Interface edits in a nanobody designed against a DUF371 protein

The nanobody covers a surface built mostly from loops, where basic side chains lie among small polar residues and an exposed tyrosine. The target is a DUF371 domain-containing protein from a Candidatus Bathyarchaeota archaeon. All structures and effects on binding described here are computed predictions, not measurements.

Target sequence: MEIIEAHGHPNITALHRTTLEITKERKLTPRASCIVAVGATKGAADLSPSFRELVRMGGFITLRLKVGDMIFEVHGKGVRDLELSHPTDIVCRKSSYVCPRTLMIKADGAAYDVPRRMAQMLKDSAKTIRIELEAFL

Starting nanobody: EVKLVESGGGLVQPGGSLRLSCAASGSNANLPLMGWYRQTPGKQRDLVADITINGGTDYGDSVKGRFTISRDNTKNTVYLQMNSLKPEDTAVYYCYGEDAYNIEYWGQGTQVTVSS

Predicted complex (target, then binder):
């Protein structure tokens, strides 16, 4: 299991219909509607060798977002072509598009699916966000 | 900035066919993901089909086997071939695209009406 700590940001909207993104970057404009957490402790390149192996073998992947007492989960698939090489970003995708930021494809949720009450909590830069990543065959 | 322009909507009888086109123009118009959503009054937009720049496709369950999405990357254009149309396919169809930074772009929509 990978553990990532991150923070909220006033410009988080969580309105992106096909992706959900976690980033180490701390700046955010409202046009980046996929980003749900900033200042993350890990990007795609920081994920452990054992986690990366499971992802590349086509494993099932869960991203769990925790803030306050609220939990939101996204489930998707790994594929051999996933590089997991981006230094700052991690992206869940409903589509099958693969790039250095992509953690999972065929995701069952995106930023738009985050409950609106949770999305409002994510606007508070003082809120600590815990992200848990799991992969299994 | 990317603009998406749809064409090809209209009125067709049940069992008929339509072909929708959507051209992307502007800087960075070679979008990693393009596709189509549809909306009926009072409902949210639902995925019809999308296609990645590398040719990976996804379809909504209600259109699988009847609709085919394709793209011509040299023209930055996506096509939706809609066959065996049913009254339930009546909707406004929106072209959709995402750039490499996941910025969403939407067309203005084109009406498709399937009716006797």
């Amino acid at each position: 299991m990978e553990i990532i700590e991150a923070h909220g940001h006033p410009n988080i909207t969580a309105l992106h219909r096909t992706t959900l993104e976690i980033t180490k970057e701390r700046k955010l404009t409202p046009r980046a509607s996929c980003i749900v957490a900033v200042g993350a402790t890990k990007g795609a390149a920081d994920l452990s060798p054992s986690f990366r192996e499971l992802v590349r073998m086509g494993g099932f992947i869960t991203l769990r977002l925790k803030v306050g007492d609220m939990i939101f989960e996204v489930h998707g698939k790994g594929v051999r072509d996933l590089e997991l090489s981006h230094p700052t970003d991690i992206v869940c995708r409903k589509s099958s598009y693969v790039c250095p930021r992509t953690l999972m494809i065929k995701a069952d949720g995106a930023a738009y699916d985050v409950p609106r009450r949770m999305a409002q909590m994510l606007k508070d830069s003082a809120k600590t966000i815990r992200i848990e990543l799991e992969a299994f065959l | 900035e990317v603009k998406l322009v749809e064409s090809g909507g209209g009125l067709v009888q049940p069992g008929g066919s339509l072909r929708l086109s959507c051209a992307a123009s502007g800087s960075n118009a070679n979008l990693p993901l393009m596709g189509w959503y549809r909306q009926t009054p009072g409902k949210q937009r639902d995925l019809v089909a999308d296609i990645t720049i590398n040719g990976g496709t996804d379809y909504g369950d209600s259109v699988k086997g009847r609709f085919t999405i394709s793209r011509d990357n040299t023209k930055n254009t996506v096509y939706l071939q809609m066959n065996s149309l049913k009254p339930e396919d009546t909707a406004v169809y929106y072209c959709y695209g995402e750039d490499a930074y996941n910025i969403e772009y939407w067309g203005q929509g084109t009406q498709v009406t399937v009716s006797s």

Numbering is sequential along each chain rather than following an antibody scheme. Edits are always in the binder, and each trial is compared with the baseline, the best design up to that point.

Trial 1. D58G removes a CDR2 aspartate that packs against target K106 and forms a salt bridge with it. The edit is predicted to boost binding greatly and enters the baseline. The glycine only grazes target S96, but the pose shifts: binder L33 reaches target Y97, and framework Y37 packs on target T18 and hydrogen-bonds to the target S95 backbone. Binder P32, E98 and A100 lose contacts. Removing the side chain probably lets the nanobody settle into a better overall fit.

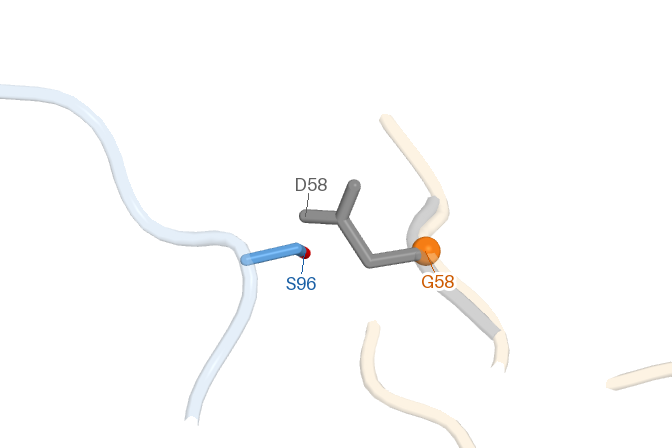
D58G near target S96, with the old binder laid onto the new pose, the old side chain gray, the new residue orange and the target blue. The close-ups each come from a single predicted structure, whose polar contacts are dashed; the description keeps to bonds found in a majority of the models.

Trial 2. D50N+E104W replaces a CDR2 aspartate hydrogen-bonded to the side chain and backbone of target S96, and a CDR3 glutamate that touches target H16 and bonds to the R17 backbone. The variant is expected to be a much weaker binder and is dropped. No reliable pose emerges. Both edits remove negative charge facing a basic surface, which may matter, but their effects cannot be separated.

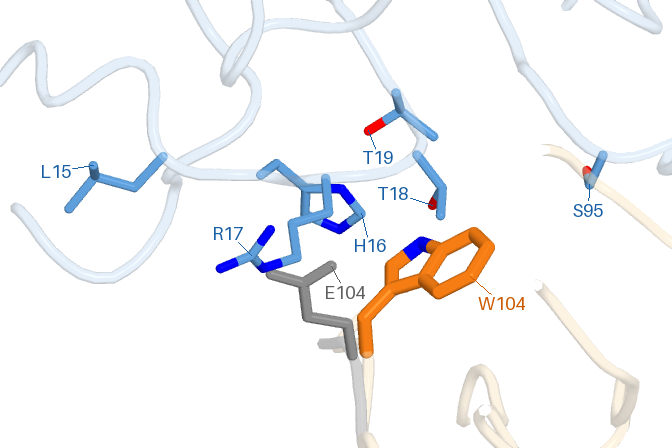
E104W near target H16, R17 and T18, with the variant laid onto the earlier pose.

Trial 3. L33S+D50S+Y59I+Y96W alters residues contacting target Y97, S96, K106 and T18, respectively. The combination badly underperforms in silico, and the baseline stands. Its placement is uncertain, plausibly because so much of the interface changes at once.

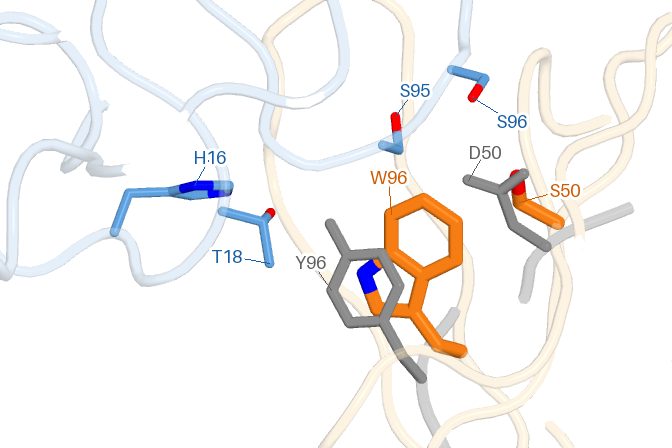
D50S and Y96W with target H16, T18, S95 and S96.

Trial 4. L33F+Y96S changes the CDR1 leucine resting on target Y97 and the CDR3 tyrosine that packs on and hydrogen-bonds to target T18. The pair is expected to help and is carried forward. Binder F33 stays against target Y97, binder S96 has no stable contact, and binder E98 gains a hydrogen bond to target T19. Aromatic packing may outweigh the lost tyrosine contacts, though neither edit is isolated here.

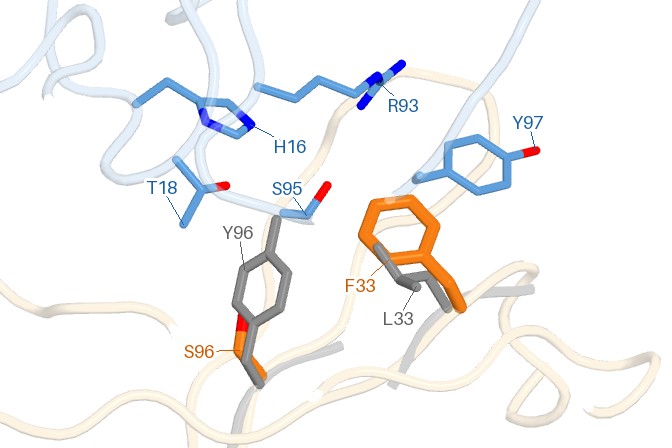
L33F and Y96S with target T18, S95 and Y97.

Trial 5. Y59R replaces a CDR2 tyrosine whose backbone hydrogen-bonds to target K106. Predicted binding diminishes sharply, so the tyrosine stays. The complex has no dependable pose. Arginine could make the same backbone bond, so that contact does not explain the loss.

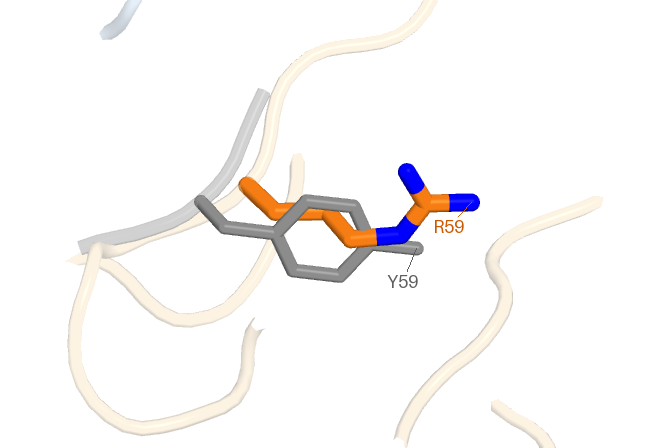
Y59R, with no target residue close enough to be drawn.

Trial 6. G58A+E98H+N102D+I103L spans CDR2 and CDR3. Binder G58 and I103 brush target S96 and R31, binder E98 bonds to target H16, T19 and R93, and binder N102 contacts target H16, C34 and R101. The set is expected to hurt severely and is discarded. No pose is trustworthy; loss of the salt bridge to target R93 is one possible cause.

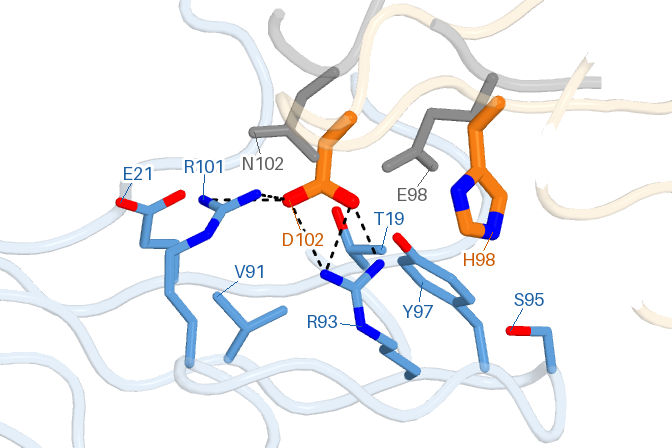
N102D and E98H with target T19, E21, R93 and R101.

Trial 7. N102D alone puts a charge on the residue that packs on target C34 and hydrogen-bonds to target R101 and, through its backbone, H16. The variant underperforms by a wide margin in silico and is set aside. The aspartate forms a salt bridge with target R101 but lies near the like-charged E21 and no longer packs on C34. Binder Y37 and E98 also lose hydrogen bonds. In this setting, the salt bridge apparently cannot offset the repulsion and poorer fit.

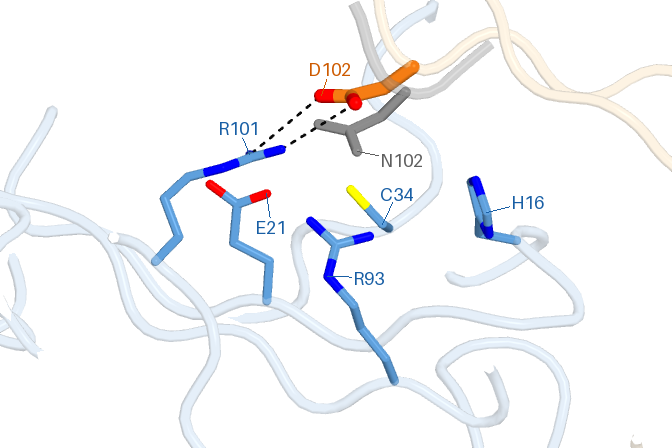
N102D with target H16, E21, C34 and R101.

Trial 8. A100K lengthens a CDR3 residue with no steady target contact. It is predicted to diminish binding and is not kept. The lysine also finds no partner, while binder E98 loses its bond to target T19, suggesting an indirect effect on the loop.

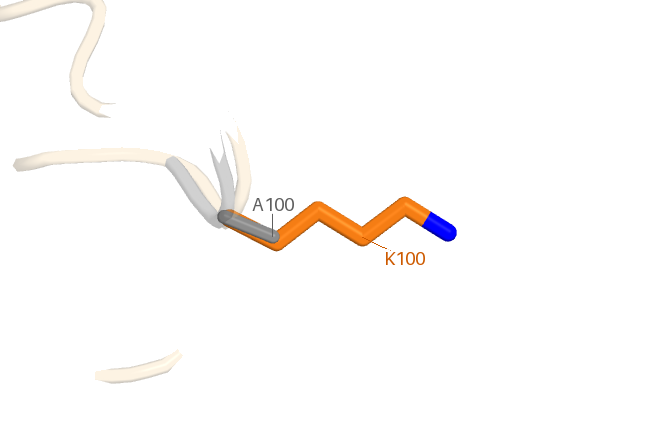
A100K, with no target residue within drawing range.

Trial 9. I103D replaces the isoleucine that lightly touches target R31. A much weaker binder is expected, and the baseline is unchanged. The aspartate forms a salt bridge with target R31, but binder E98 loses target T19 and binder N102 loses target C34. The new pairing may pull CDR3 out of position.

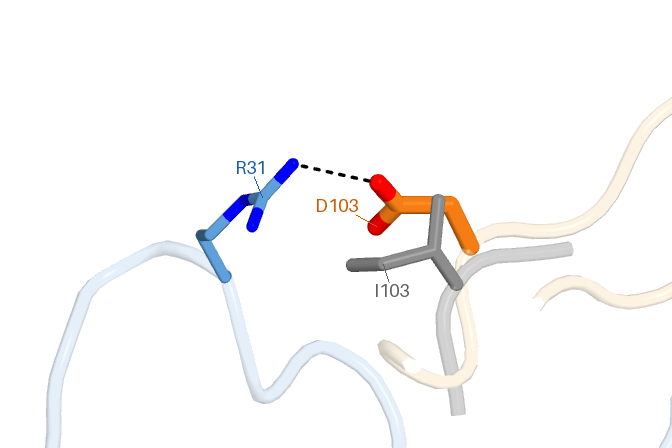
I103D beside target R31.

Trial 10. N28T+P32L+S96Y+N102D edits two residues without stable contacts (binder N28 and S96), a proline grazing target Y97, and the asparagine at target H16, C34 and R101. This variant outperforms in silico and becomes the baseline. Binder L32 packs on target Y97, the restored tyrosine regains target T18, and binder T28 makes no steady contact. Binder D102 again pairs with target R101 near E21, but now keeps its packing on C34, although binder E98 loses target T19. The added packing may accommodate the aspartate, but no single edit can take the credit.

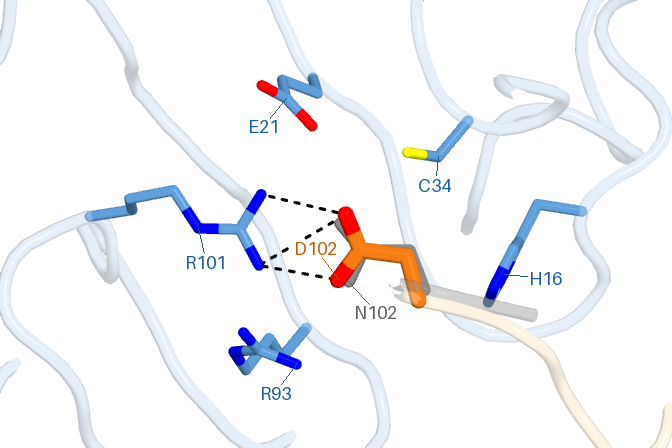
N102D among target H16, E21, C34, R93 and R101.

Trial 11. L32V+T52Y+Y96S+E104Y changes two residues packed on target Y97, the tyrosine at target T18, and the glutamate at target H16 and R17. Together they are expected to hurt greatly and are dropped. The pose is unresolved. An earlier baseline tolerated serine at binder position 96, so that edit alone is an unconvincing explanation.

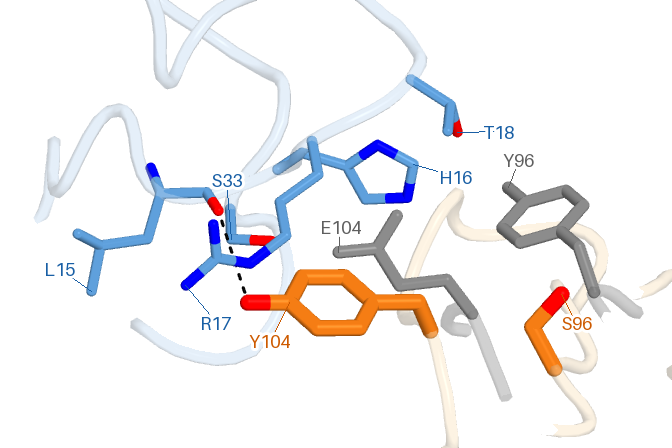
E104Y and Y96S with target H16, R17 and T18.

Trial 12. L32W+Y96T enlarges the leucine on target Y97 and shortens the tyrosine on target T18. Predicted binding falls steeply, leaving the baseline in place. Without a credible pose, crowding by the tryptophan and lost packing on target T18 both remain conjectures.

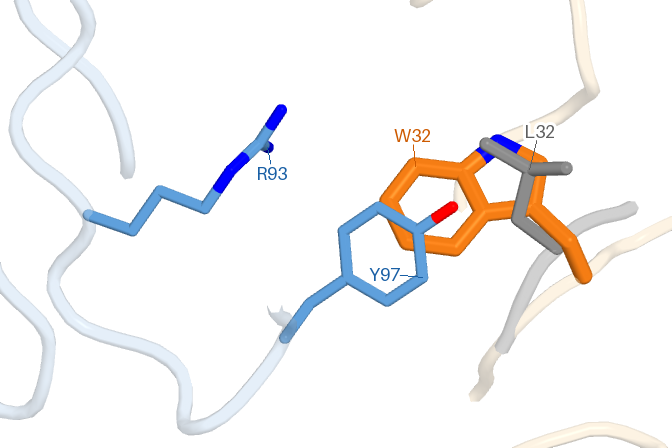
L32W near target R93 and Y97.

Trial 13. F33Q replaces the ring packed against target S95 and Y97. The edit is predicted to diminish binding markedly and is rejected. Glutamine still touches target Y97 and adds a hydrogen bond to S95, while binder Y37 gains packing on target K94. A flexible polar side chain seems a poor substitute for the flat, nonpolar ring.

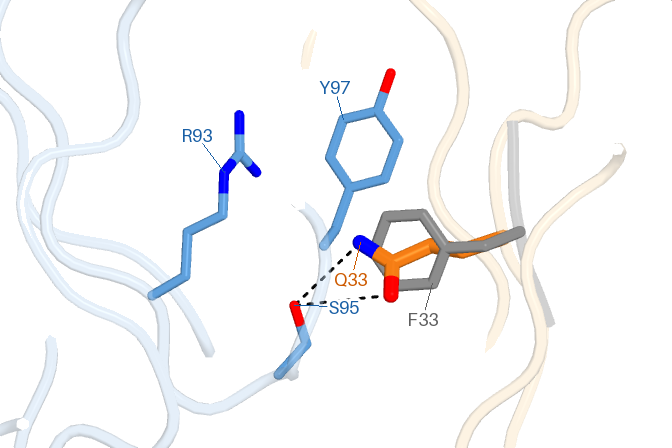
F33Q with target R93, S95 and Y97.

Trial 14. F33Q+D50Y+G58A+Y101E changes that same ring, the aspartate bonded to target S96, the glycine grazing it, and a CDR3 tyrosine without a stable contact. The result is expected to be a far weaker binder and is not retained. No convincing pose forms. F33Q is already unfavorable alone, so little can be inferred about the other edits.

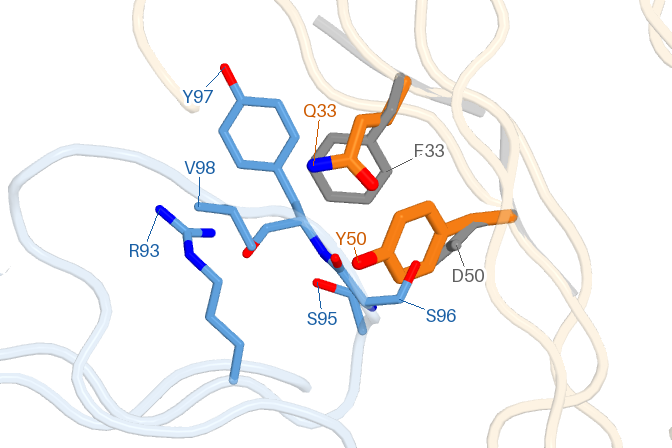
D50Y and F33Q near target S95, S96 and Y97, with the variant laid onto the earlier pose.

Trial 15. G56R+A100K adds basic side chains at CDR2 and CDR3 positions that lack steady target contacts. The pair is predicted to boost binding and joins the baseline. Binder R56 forms a salt bridge with target D81, hydrogen-bonds to the S96 backbone and packs on V98. Binder K100 remains unengaged, and binder E98 regains a bond to target T18. The arginine is the likelier contributor, since A100K was unfavorable on an earlier baseline, but G56R is not tested alone.

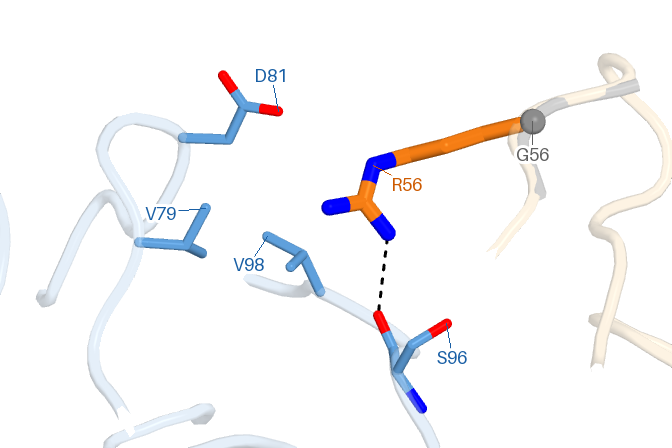
G56R with target V79, D81, S96 and V98.

Trial 16. F33L+D102E alters the ring on target S95 and Y97 and the aspartate contacting target H16, C34 and R101. The variant strongly underperforms in silico and is discarded. The leucine makes only glancing contact, binder L32 loses target Y97, and binder E98 loses target T18. The glutamate pairs with target R93 and R101 but leaves C34 and stays near E21. Lost packing probably outweighs the added charge pairing.

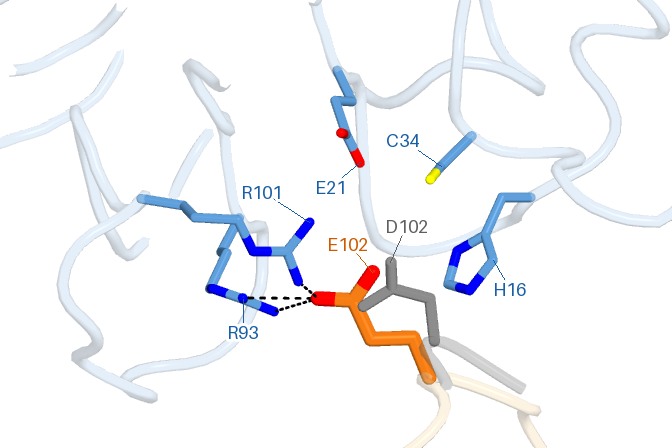
D102E with target E21, C34, R93 and R101.

Trial 17. F33L alone replaces the ring contacting target S95 and Y97. It is expected to hurt, so phenylalanine stays. Leucine packs on target Y97 but not S95. Binder R56 gains packing on target D81 but loses the S96 backbone bond, and binder E98 loses target T18. The smaller side chain likely fills the site less well, and the milder decline suggests that D102E adds to the loss in trial 16.

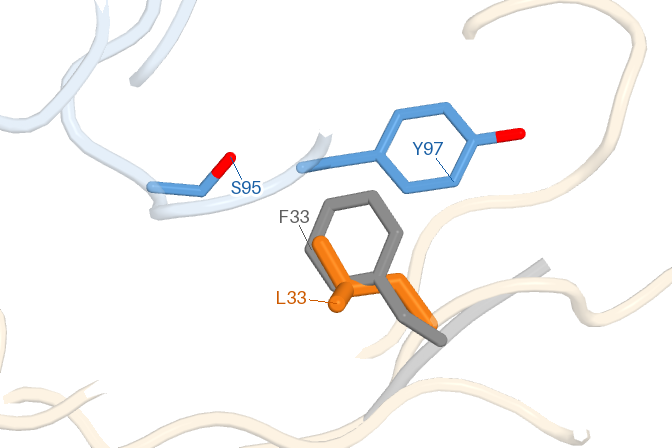
F33L with target S95 and Y97.

Trial 18. F33Y+R56F+D102E+I103R changes the ring on target S95 and Y97, the arginine paired with target D81, the aspartate at target C34 and R101, and the isoleucine near target R31. A large drop in binding is predicted, and the baseline holds. The tyrosine keeps the ring's packing and hydrogen-bonds to target S95, but binder F56 and R103 make no lasting contacts, and binder E102 misses target C34. Losing the arginine's interactions is a plausible, unisolated cause.

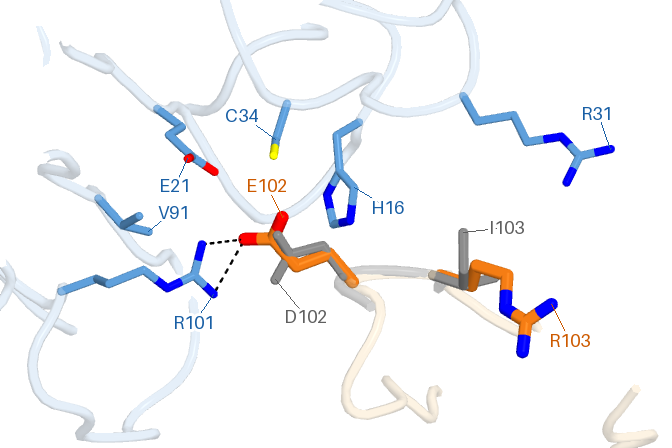
D102E and I103R with target E21, R31, C34 and R101.

The best design is the trial 15 variant, which differs from the start by N28T+P32L+L33F+G56R+D58G+A100K+N102D. It has a confidently modelled interface and is expected to be a much stronger binder than the starting nanobody.

Final nanobody: EVKLVESGGGLVQPGGSLRLSCAASGSTANLLFMGWYRQTPGKQRDLVADITINGRTGYGDSVKGRFTISRDNTKNTVYLQMNSLKPEDTAVYYCYGEDKYDIEYWGQGTQVTVSS

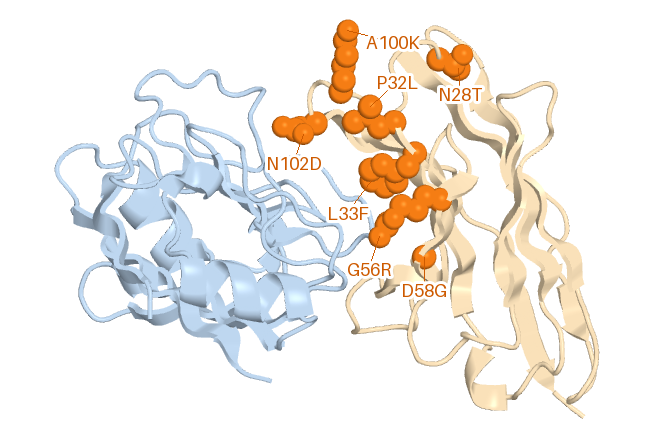
The final complex, with the target pale blue, the binder pale orange and side chains that differ from the start shown as orange spheres.

The predictions favor a binder that packs closely around target S95 to Y97, with phenylalanine at binder position 33, supported by L32 and T52. In CDR2 they favor glycine over aspartate at 58, and the best design retains D50 against target S96, Y59 at target K106, and R56 reaching target D81. Binder Y37 and Y96 cover target T18, while the acidic binder residues D61, E98, D102 and E104 meet target K106, R93, R101 and R17, respectively. Aspartate at 102 is conditional, appearing in an improved design only where packing on target C34 survives.

The predictions argue against glutamine or leucine at binder position 33, arginine at 59 and aspartate at 103. Every variant that replaces binder D50 or E104 also fares poorly, though always alongside other edits. Above all, they disfavor adding a salt bridge or hydrogen bond at the expense of existing packing.